# Mutations in an antibody Fv modeled against a DUF1798 family protein

The target is a DUF1798 family protein from Bacillaceae.

Target sequence: MNNNDLEKYTKELVFYTEESYQRYFELMEDESINYDFFEVVKPYADKVKDVADEWKNIATIWIKEEKPKYLHLIQIETTYDHILSFTVSGFYRDTKQKRFKDTYQSILYVLNQIVEK

Starting Fv, with VH and VL each numbered sequentially: VH: EVKLVESGGGLVQPGGSLSLSCAASGFTFSDYTMTWVRQPPGKALEWLALIRDKPYGETTEYSASVKGRFTISRDNSQSILYLQMNALRAEDSATYYCTRDIKSPSDEGYWGQGTTLTVSS VL: DIQMTQSPASLSVSVGETVTITCRATKNIGKQLAWYQQKQGRSPQLLVYAARILLDGVPSRFSGSGSGTQFSLRINSLQSEDFGNYYCQHHSLKIRTFGGGTKLEIK

Backbone model:
């Protein structure tokens, strides 16, 4: 695998993170919106997981080989977990807004370090 | 390969009606949000309407400039996007494009070649 | 209604120069901003999504930045194929309003 694949998957995860952030706040503004779990949420979550799995594998190798100064393996593992939970929780009104915003910032901090390296 | 082909443009009188269509191929049409955008000769792009994919209920949104006069719809079995335009005015004269939303950064934003509407007395 | 204001309206520059095009929203739109390129006689092409995400195949000399109400598209080391019109767009799940455009011409 090469650095083009890392950049590709990282950009895809940024895309899903931004889309989920936007979706949550539009959901909060429009009470008529309801997302079906089987038609919408699960297919989206499955797609995100497929990309996140590949990203985690490639990013883990990259951390071990390049040893970037401000990123560590635990941040890759934590960001993986946050991406999976964040992109699902953005479909639901009962998701707590402060935690959602904080998780968004945490995810983007790590992903942007990789994209901007 | 993704293709979008608009048709139905032509010359109409003010107050008239016209229906545009966009034939889609090379992708699972029902899985994509589709939009209409227009561009008058030598002028800026103007978004008109969107219709969401089948999983999102095929719900619609309109720009204020066309709401109430234009109706976006889709036929997922034929992979055709439509724009019904009523109460046409001179300022509706433009090239009309259908577009497909992206689902990832690896998608290219796909636009048709456009079809031209002229509203003239 | 949220309006998008682009500047400059036109720009005359030479190959190899760096240009910056700006877009301002009348209300905070977060990162809900896309950039398009339209070459003469062609359909528009999406370059940037969510203010900063470059689509695959877009040259790395393009970069988007900004959030809230102020956004920029920067083109480093301008190439002859970069001339044409550039549009910003408020790109949300509901709203797709374009800016007025910037014409980029060869000097």
């Amino acid at each position: 695998m090469n650095n083009n694949d890392l950049e590709k998957y990282t950009k895809e995860l940024v895309f899903y993170t931004e889309e989920s952030y936007q979706r949550y706040f539009e959901l909060m503004e429009d009470e008529s919106i309801n997302y079906d779990f089987f038609e919408v949420v699960k297919p989206y979550a499955d797609k995100v997981k497929d990309v996140a799995d590949e990203w985690k594998n490639i990013a883990t190798i990259w951390i071990k080989e390049e040893k970037p100064k401000y990123l560590h393996l635990i941040q890759i593992e934590t960001t993986y977990d946050h991406i999976l939970s964040f992109t699902v929780s953005g479909f639901y009104r009962d998701t707590k807004q402060k935690r959602f915003k904080d998780t968004y910032q945490s995810i983007l901090y790590v992903l942007n370090q990789i994209v901007e390296k | 390969e993704v293709k979008l082909v608009e048709s139905g443009g032509g010359l109409v009188q003010p107050g008239g009606s016209l229906s545009l269509s966009c034939a889609a191929s090379g992708f699972t049409f029902s899985d994509y949000t589709m939009t209409w955008v227009r561009q008058p000769p030598g002028k800026a792009l103007e978004w008109l309407a969107l219709i969401r994919d089948k999983p999102y209920g095929e719900t619609t949104e309109y720009s204020a400039s066309v709401k109430g006069r234009f109706t976006i719809s889709r036929d997922n079995s034929q992979s055709i996007l439509y724009l019904q335009m009523n109460a046409l005015r001179a300022e509706d004269s433009a090239t009309y494009y259908c577009t497909r939303d992206i689902k990832s950064p690896s998608d290219e934003g796909y636009w048709g070649q456009g079809t031209t509407l002229t509203v003239s007395s | 209604d949220i309006q998008m204001t682009q500047s400059p309206a036109s720009l005359s520059v030479s190959v190899g120069e760096t240009v910056t095009i700006t877009c301002r929203a009348t209300k905070n739109i977060g990162k809900q901003l896309a950039w398009y390129q339209q070459k003469q006689g062609r359909s528009p092409q999406l370059l940037v999504y969510a203010a900063r995400i470059l689509l695959d195949g877009v040259p790395s000399r393009f970069s988007g930045s900004g959030s809230g109400t102020q956004f920029s598209l920067r083109i480093n080391s301008l190439q002859s194929e970069d001339f044409g019109n550039y549009y910003c767009q408020h790109h949300s799940l509901k709203i797709r309003t374009f800016g007025g455009g910037t014409k980029l011409e060869i000097k």

All structures and effects on binding are computed estimates that have not been tested experimentally.

## VH Lys103Arg + VL Gln32Arg + VL Arg52Met

If we introduce VH Lys103Arg + VL Gln32Arg + VL Arg52Met, we see much looser predicted binding than with the starting parent sequence. VL Arg52, in CDR-L2, hydrogen-bonds to target Asn112 and forms a salt bridge with Glu116, whereas methionine only grazes both. In CDR-H3, VH Arg103 brings its positive charge close to target Lys47, and in CDR-L1, VL Arg32 keeps glutamine's contact with target Gln22. Lost polar bonds and added repulsion may both contribute.

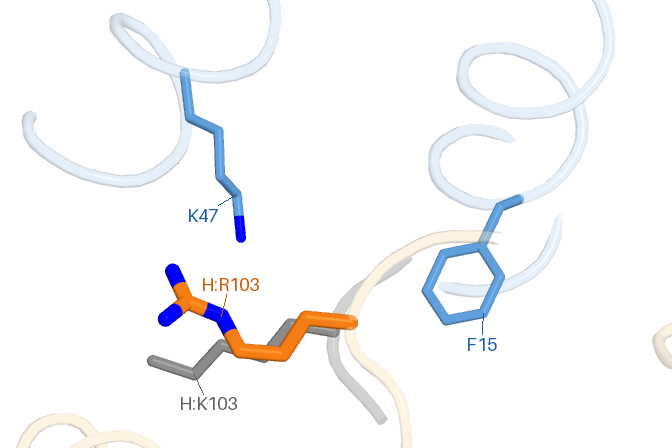
VH Lys103Arg is shown with target Phe15 and Lys47, with the old side chain in gray, the new one in orange and target residues in blue. In every panel, a dashed line is a polar contact in that particular model; the text goes by what most predictions agree on, which may be fewer bonds.

## VL Ile53Val

Swapping in VL Ile53Val leaves the Fv a much weaker predicted binder. In CDR-L2, isoleucine lies against target Val14 and Phe15. Valine, one carbon smaller, touches Lys11 and Val14 but no longer reaches Phe15. Losing this hydrophobic contact plausibly matters in the starting background, and the parent sequence is retained.

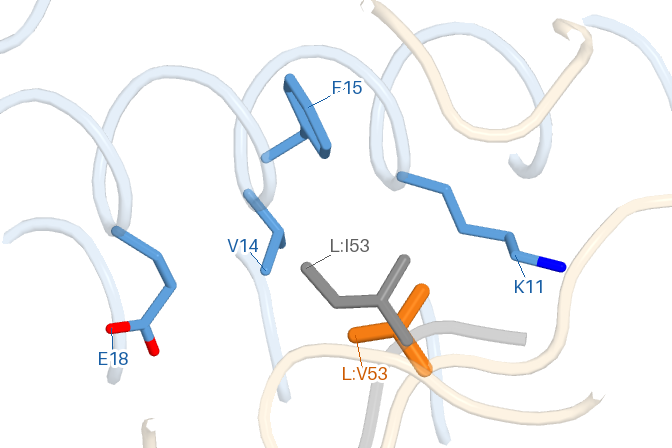
VL Ile53Val is shown with target Lys11, Val14, Phe15 and Glu18.

## VL Arg52Asn + VL Ile53Trp

The Fv carrying VL Arg52Asn + VL Ile53Trp falls far behind the parent sequence in predicted binding. No reliable complex emerges, so new contacts cannot be assigned. Asparagine cannot reproduce arginine's salt bridge to target Glu116, and tryptophan may be too bulky for the space beside target Val14 and Phe15.

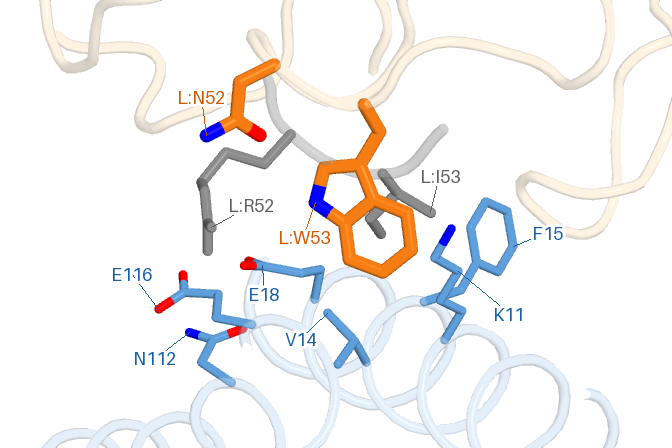
VL Ile53Trp and VL Arg52Asn are shown with target Lys11, Val14, Phe15, Glu18, Asn112 and Glu116.

## VH Ser104Lys + VH Pro105Phe + VH Ser106Tyr

The expectation for VH Ser104Lys + VH Pro105Phe + VH Ser106Tyr is that binding weakens sharply. In the parent sequence, VH Pro105 rests on target Lys11, Glu12 and Phe15, while the flanking serines only brush this helix. The variant has no well-defined binding mode. Three larger side chains may crowd the surface, and removing proline may loosen CDR-H3.

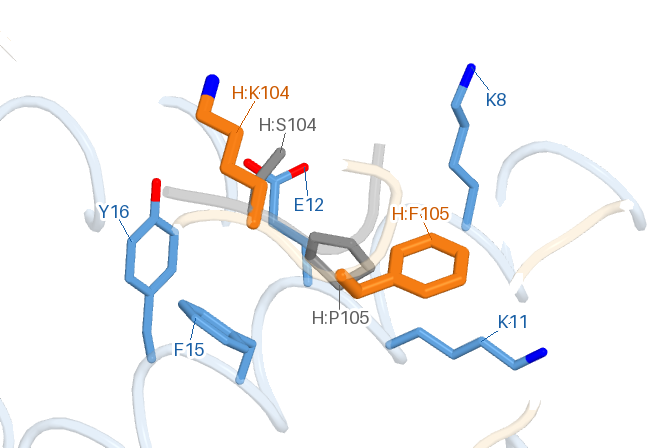
VH Pro105Phe and VH Ser104Lys are shown with target Lys8, Lys11, Glu12, Phe15 and Tyr16.

## VL Asp56Ile + VL Leu93Ile

With VL Asp56Ile + VL Leu93Ile, the complex is predicted to form far less readily. VL Asp56, in CDR-L2, forms a salt bridge with target Lys11, and isoleucine offers no lasting contact in its place. In CDR-L3, VL Ile93 covers target Gln22, Arg23 and Glu26 as leucine does. VH Lys103 also comes near the like-charged target Lys47. The contacts suggest an electrostatic cost, though neither mutation is isolated.

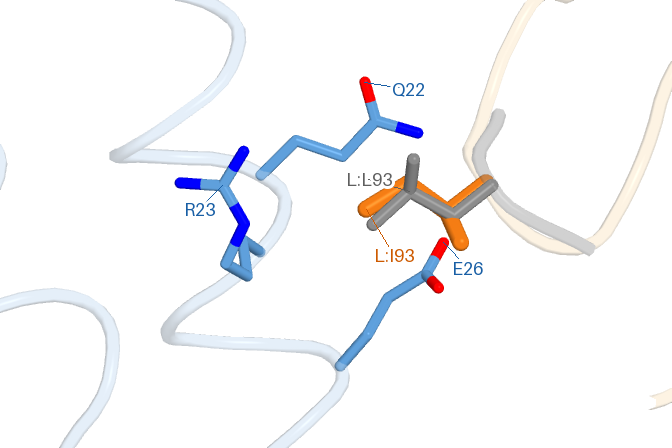
VL Leu93Ile is shown with target Gln22, Arg23 and Glu26.

## VL Gly30Glu + VL Lys31Ile + VL Arg52Phe

For VL Gly30Glu + VL Lys31Ile + VL Arg52Phe, the predicted result is a gain in binding over the parent sequence. In CDR-L1, VL Gly30 has no persistent contact, whereas glutamate lies against target Tyr21 and hydrogen-bonds to it. VL Ile31 packs against target Glu18, replacing lysine's salt bridge. VL Phe52 gives up arginine's bonds to target Asn112 and Glu116 and settles on Val14, Asn112 and Val115, a partly hydrophobic patch suited to an aromatic ring.

Elsewhere, VH Tyr56 gains contact with target Arg23, VL Ile53 leaves target Phe15, and VL Leu93 leaves target Glu26. The new packing and hydrogen bond appear to outweigh the lost salt bridges, which can be worth little when exposed to water. The credit belongs to the three mutations together, and this variant becomes the parent sequence.

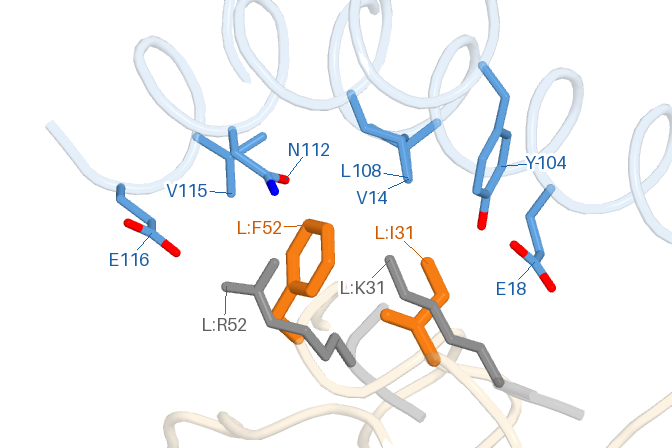
VL Arg52Phe and VL Lys31Ile are shown with target Val14, Glu18, Tyr104, Leu108, Asn112, Val115 and Glu116.

## VH Ile102Pro + VL Phe52Arg + VL Ile95Thr

If we introduce VH Ile102Pro + VL Phe52Arg + VL Ile95Thr, modeled binding becomes much looser, and the Fv cannot be placed with confidence. The mutations remove VH Ile102 from target Phe15 and VL Phe52 from the patch around target Val14. VL Ile95 has no stable contact to lose. Since VL Arg52 supports a complex in the starting Fv, its return alone is an incomplete explanation, and proline may also distort CDR-H3.

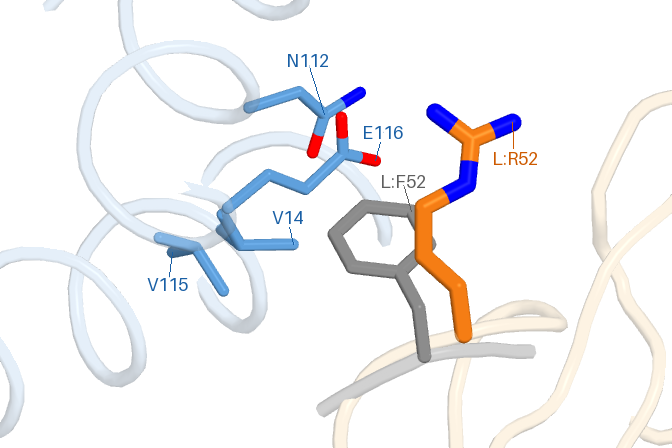
VL Phe52Arg is shown with target Val14, Asn112, Val115 and Glu116.

## VL Phe52Tyr + VL Leu54Ile + VL Ser92Gly

Swapping in VL Phe52Tyr + VL Leu54Ile + VL Ser92Gly gives a far weaker predicted binder with no dependable orientation on the target. Tyrosine adds a hydroxyl to the ring that sits on target Val14 and Val115. Branching closer to the main chain could disturb the backbone hydrogen bond from VL Leu54 to target Lys11. VL Ser92 only skims target Gln22, but glycine could make CDR-L3 more flexible. These possibilities remain unresolved.

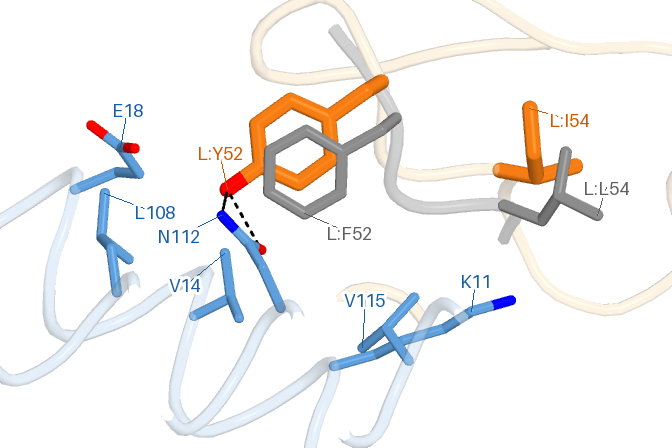
VL Phe52Tyr and VL Leu54Ile are shown with target Lys11, Val14, Glu18, Leu108, Asn112 and Val115.

## VH Ser104Phe + VL Ile53Arg

The Fv carrying VH Ser104Phe + VL Ile53Arg is predicted to bind far less well than the parent sequence, and its placement is uncertain. VL Ile53 lies against target Lys11 and Val14, where arginine would put a long cationic side chain beside a lysine and a hydrophobic surface. VH Ser104 lightly touches target Phe15 and Tyr16, and there may be no room for a ring there.

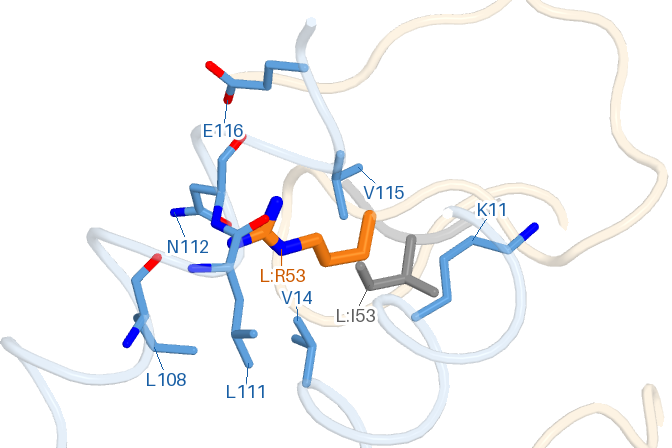
VL Ile53Arg, with the variant overlaid on the parent's pose, is shown with target Lys11, Val14, Leu108, Leu111, Asn112, Val115 and Glu116.

## VH Ile102Val + VL Leu93Pro

VH Ile102Val + VL Leu93Pro is expected to weaken binding greatly. VH Val102 keeps the contact with target Phe15. VL Leu93 lies on target Gln22 and Arg23 and makes a backbone hydrogen bond to Gln22. Proline, which has no amide hydrogen, loses that bond and touches Gln22 and Glu26 instead. VL Gln32 also leaves target Gln22. New packing of VH Arg52 and VH Tyr56 on target Glu26, and of VL Tyr49 on target Glu18, apparently fails to compensate.

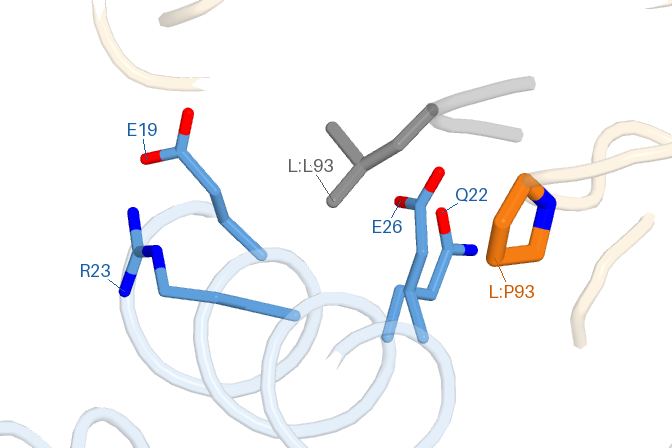
VL Leu93Pro is shown with target Glu19, Gln22, Arg23 and Glu26.

## VL Glu30Pro + VL Leu55Gln + VL Ser92Thr

With VL Glu30Pro + VL Leu55Gln + VL Ser92Thr, the modeled complex forms less readily. VL Pro30 loses both the hydrogen bond and the packing with target Tyr21. VL position 55 stays out of regular contact, while VL Thr92 engages target Gln22 more fully than serine does. VH Arg52 loses a salt bridge with target Glu26, and VH Tyr56 leaves target Arg23, although VH Glu61 also moves away from the like-charged Glu26. The result is consistent with a useful role for VL Glu30, without isolating it.

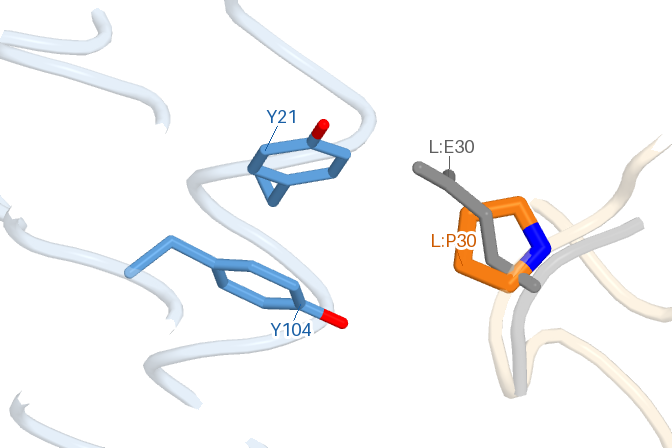
VL Glu30Pro is shown with target Tyr21 and Tyr104.

## VH Lys103Gln

For the VH Lys103Gln variant, the computed result is a gain in binding over the parent sequence. Lysine makes marginal contact with target Phe15, Tyr16 and Lys47, and glutamine keeps only the first two. With no new bond formed, the likely benefit is removal of a positive charge near Lys47, which also fits the close approach of like charges seen with VH Arg103. The mutation is carried forward.

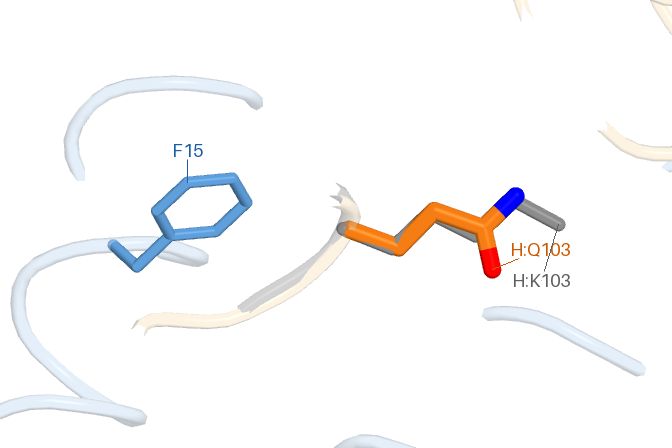
VH Lys103Gln is shown with target Phe15.

## VH Ser106Gly + VL Ile53Phe + VL Leu54Asp

If we introduce VH Ser106Gly + VL Ile53Phe + VL Leu54Asp, predicted binding is much looser and no convincing complex is found. VL Ile53 now fits against target Lys11, Val14 and Val115, where phenylalanine may be too large, as tryptophan and arginine may be. Aspartate changes the residue whose backbone bonds to target Lys11, and glycine removes the slight contact of VH Ser106 with target Glu12. Any of these could contribute.

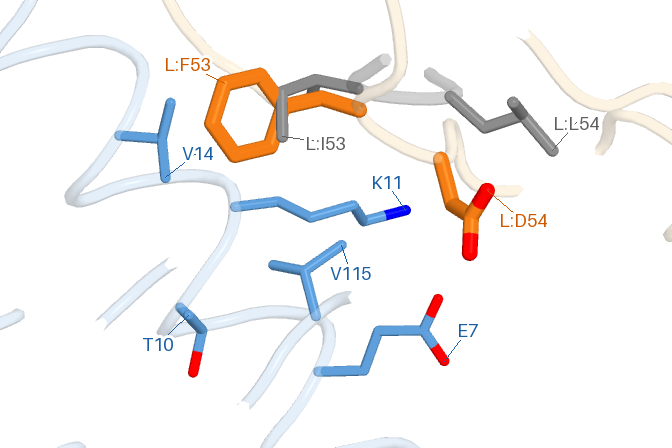
VL Ile53Phe and VL Leu54Asp, with the variant overlaid on the parent's pose, are shown with target Glu7, Thr10, Lys11, Val14 and Val115.

## VH Gly109Glu + VL Ile53Val

Swapping in VH Gly109Glu + VL Ile53Val makes the Fv a stronger predicted binder, and both mutations enter the parent sequence. VL Val53 keeps target Lys11 and Val14 but loses Val115, and the framework residue VL Tyr49 gains contact with target Glu18. VH position 109, in CDR-H3, has no sustained target contact as either residue, so the contacts do not readily explain the gain. Valine's earlier penalty may depend on background, since VL Ile53 here has no contact with target Phe15 to lose.

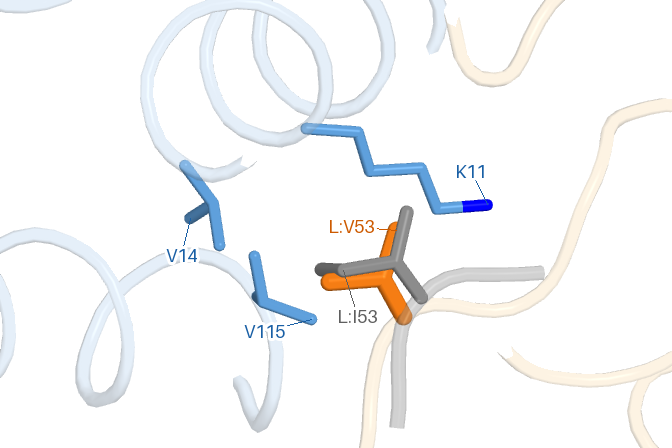
VL Ile53Val is shown with target Lys11, Val14 and Val115.

## VH Tyr56Phe + VL Phe52Trp + VL Ser92Asp

The Fv carrying VH Tyr56Phe + VL Phe52Trp + VL Ser92Asp trails the parent sequence in predicted binding. In CDR-H2, VH Phe56 still rests on target Arg23, Tyr35 and Val40, but lacks the hydroxyl that hydrogen-bonds to Arg23. VL Trp52 covers the same target residues as phenylalanine, and VL Asp92 makes fuller contact with target Gln22. The missing hydrogen bond is the most evident cost, although the other mutations may share in the loss.

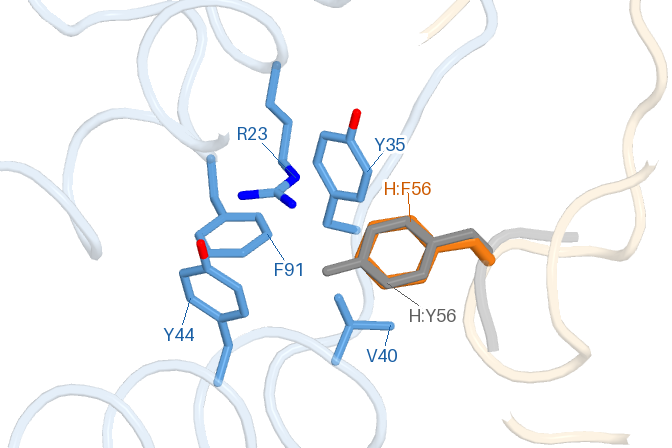
VH Tyr56Phe is shown with target Arg23, Tyr35, Val40, Tyr44 and Phe91.

## VL Val53Ile

The reversion VL Val53Ile is expected to leave binding about unchanged, and the parent sequence keeps valine. Isoleucine retains target Lys11 and Val14 and regains Val115, while VL Phe52 loses target Val14, so the changes may offset each other. Because both residues serve equally here, the preceding improvement probably comes from VH Gly109Glu, perhaps through loop conformation or overall charge.

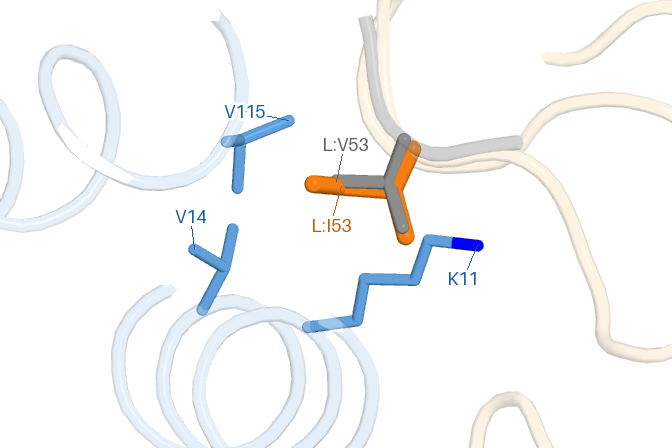
VL Val53Ile is shown with target Lys11, Val14 and Val115.

## The resulting Fv and what the predictions favor

The best design carries VH Lys103Gln + VH Gly109Glu + VL Gly30Glu + VL Lys31Ile + VL Arg52Phe + VL Ile53Val. Its interface is modeled with confidence, and it is predicted to bind far better than the starting Fv.

Final sequence: VH: EVKLVESGGGLVQPGGSLSLSCAASGFTFSDYTMTWVRQPPGKALEWLALIRDKPYGETTEYSASVKGRFTISRDNSQSILYLQMNALRAEDSATYYCTRDIQSPSDEEYWGQGTTLTVSS VL: DIQMTQSPASLSVSVGETVTITCRATKNIEIQLAWYQQKQGRSPQLLVYAAFVLLDGVPSRFSGSGSGTQFSLRINSLQSEDFGNYYCQHHSLKIRTFGGGTKLEIK

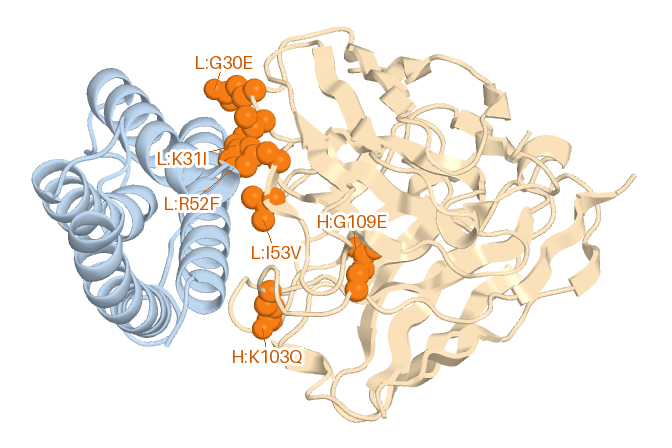
The whole final complex is shown with the target in pale blue, the Fv in pale orange and side chains that differ from the start as orange spheres.

The predictions favor closely fitted nonpolar side chains along the target helix from Lys11 to Glu18. VH Ile102, VH Pro105 and VL Tyr49 surround target Phe15, and VL Ile31 rests on target Glu18. VL Phe52 covers target Val14, Asn112 and Val115. Beside it, VL position 53 suits valine or isoleucine in the final background, and the VL Leu54 backbone bonds to target Lys11.

Further along the helix, the favored design uses specific polar partners. VL Glu30 bonds to target Tyr21, the VL Leu93 backbone to target Gln22, the VH Tyr56 hydroxyl to target Arg23, and VH Arg52 to target Glu26. The VH Tyr56 ring also reaches target Tyr35 and Val40. In CDR-H3, neutral glutamine is preferred to lysine at VH position 103, and glutamate appears helpful at VH position 109.

The predictions argue against positive charge near target Lys47. They also discourage bulky residues at VL position 53 or VH positions 104 to 106, proline at VL positions 30 and 93, and removal of the VH Tyr56 hydroxyl, although these cautions all come from variants with several mutations.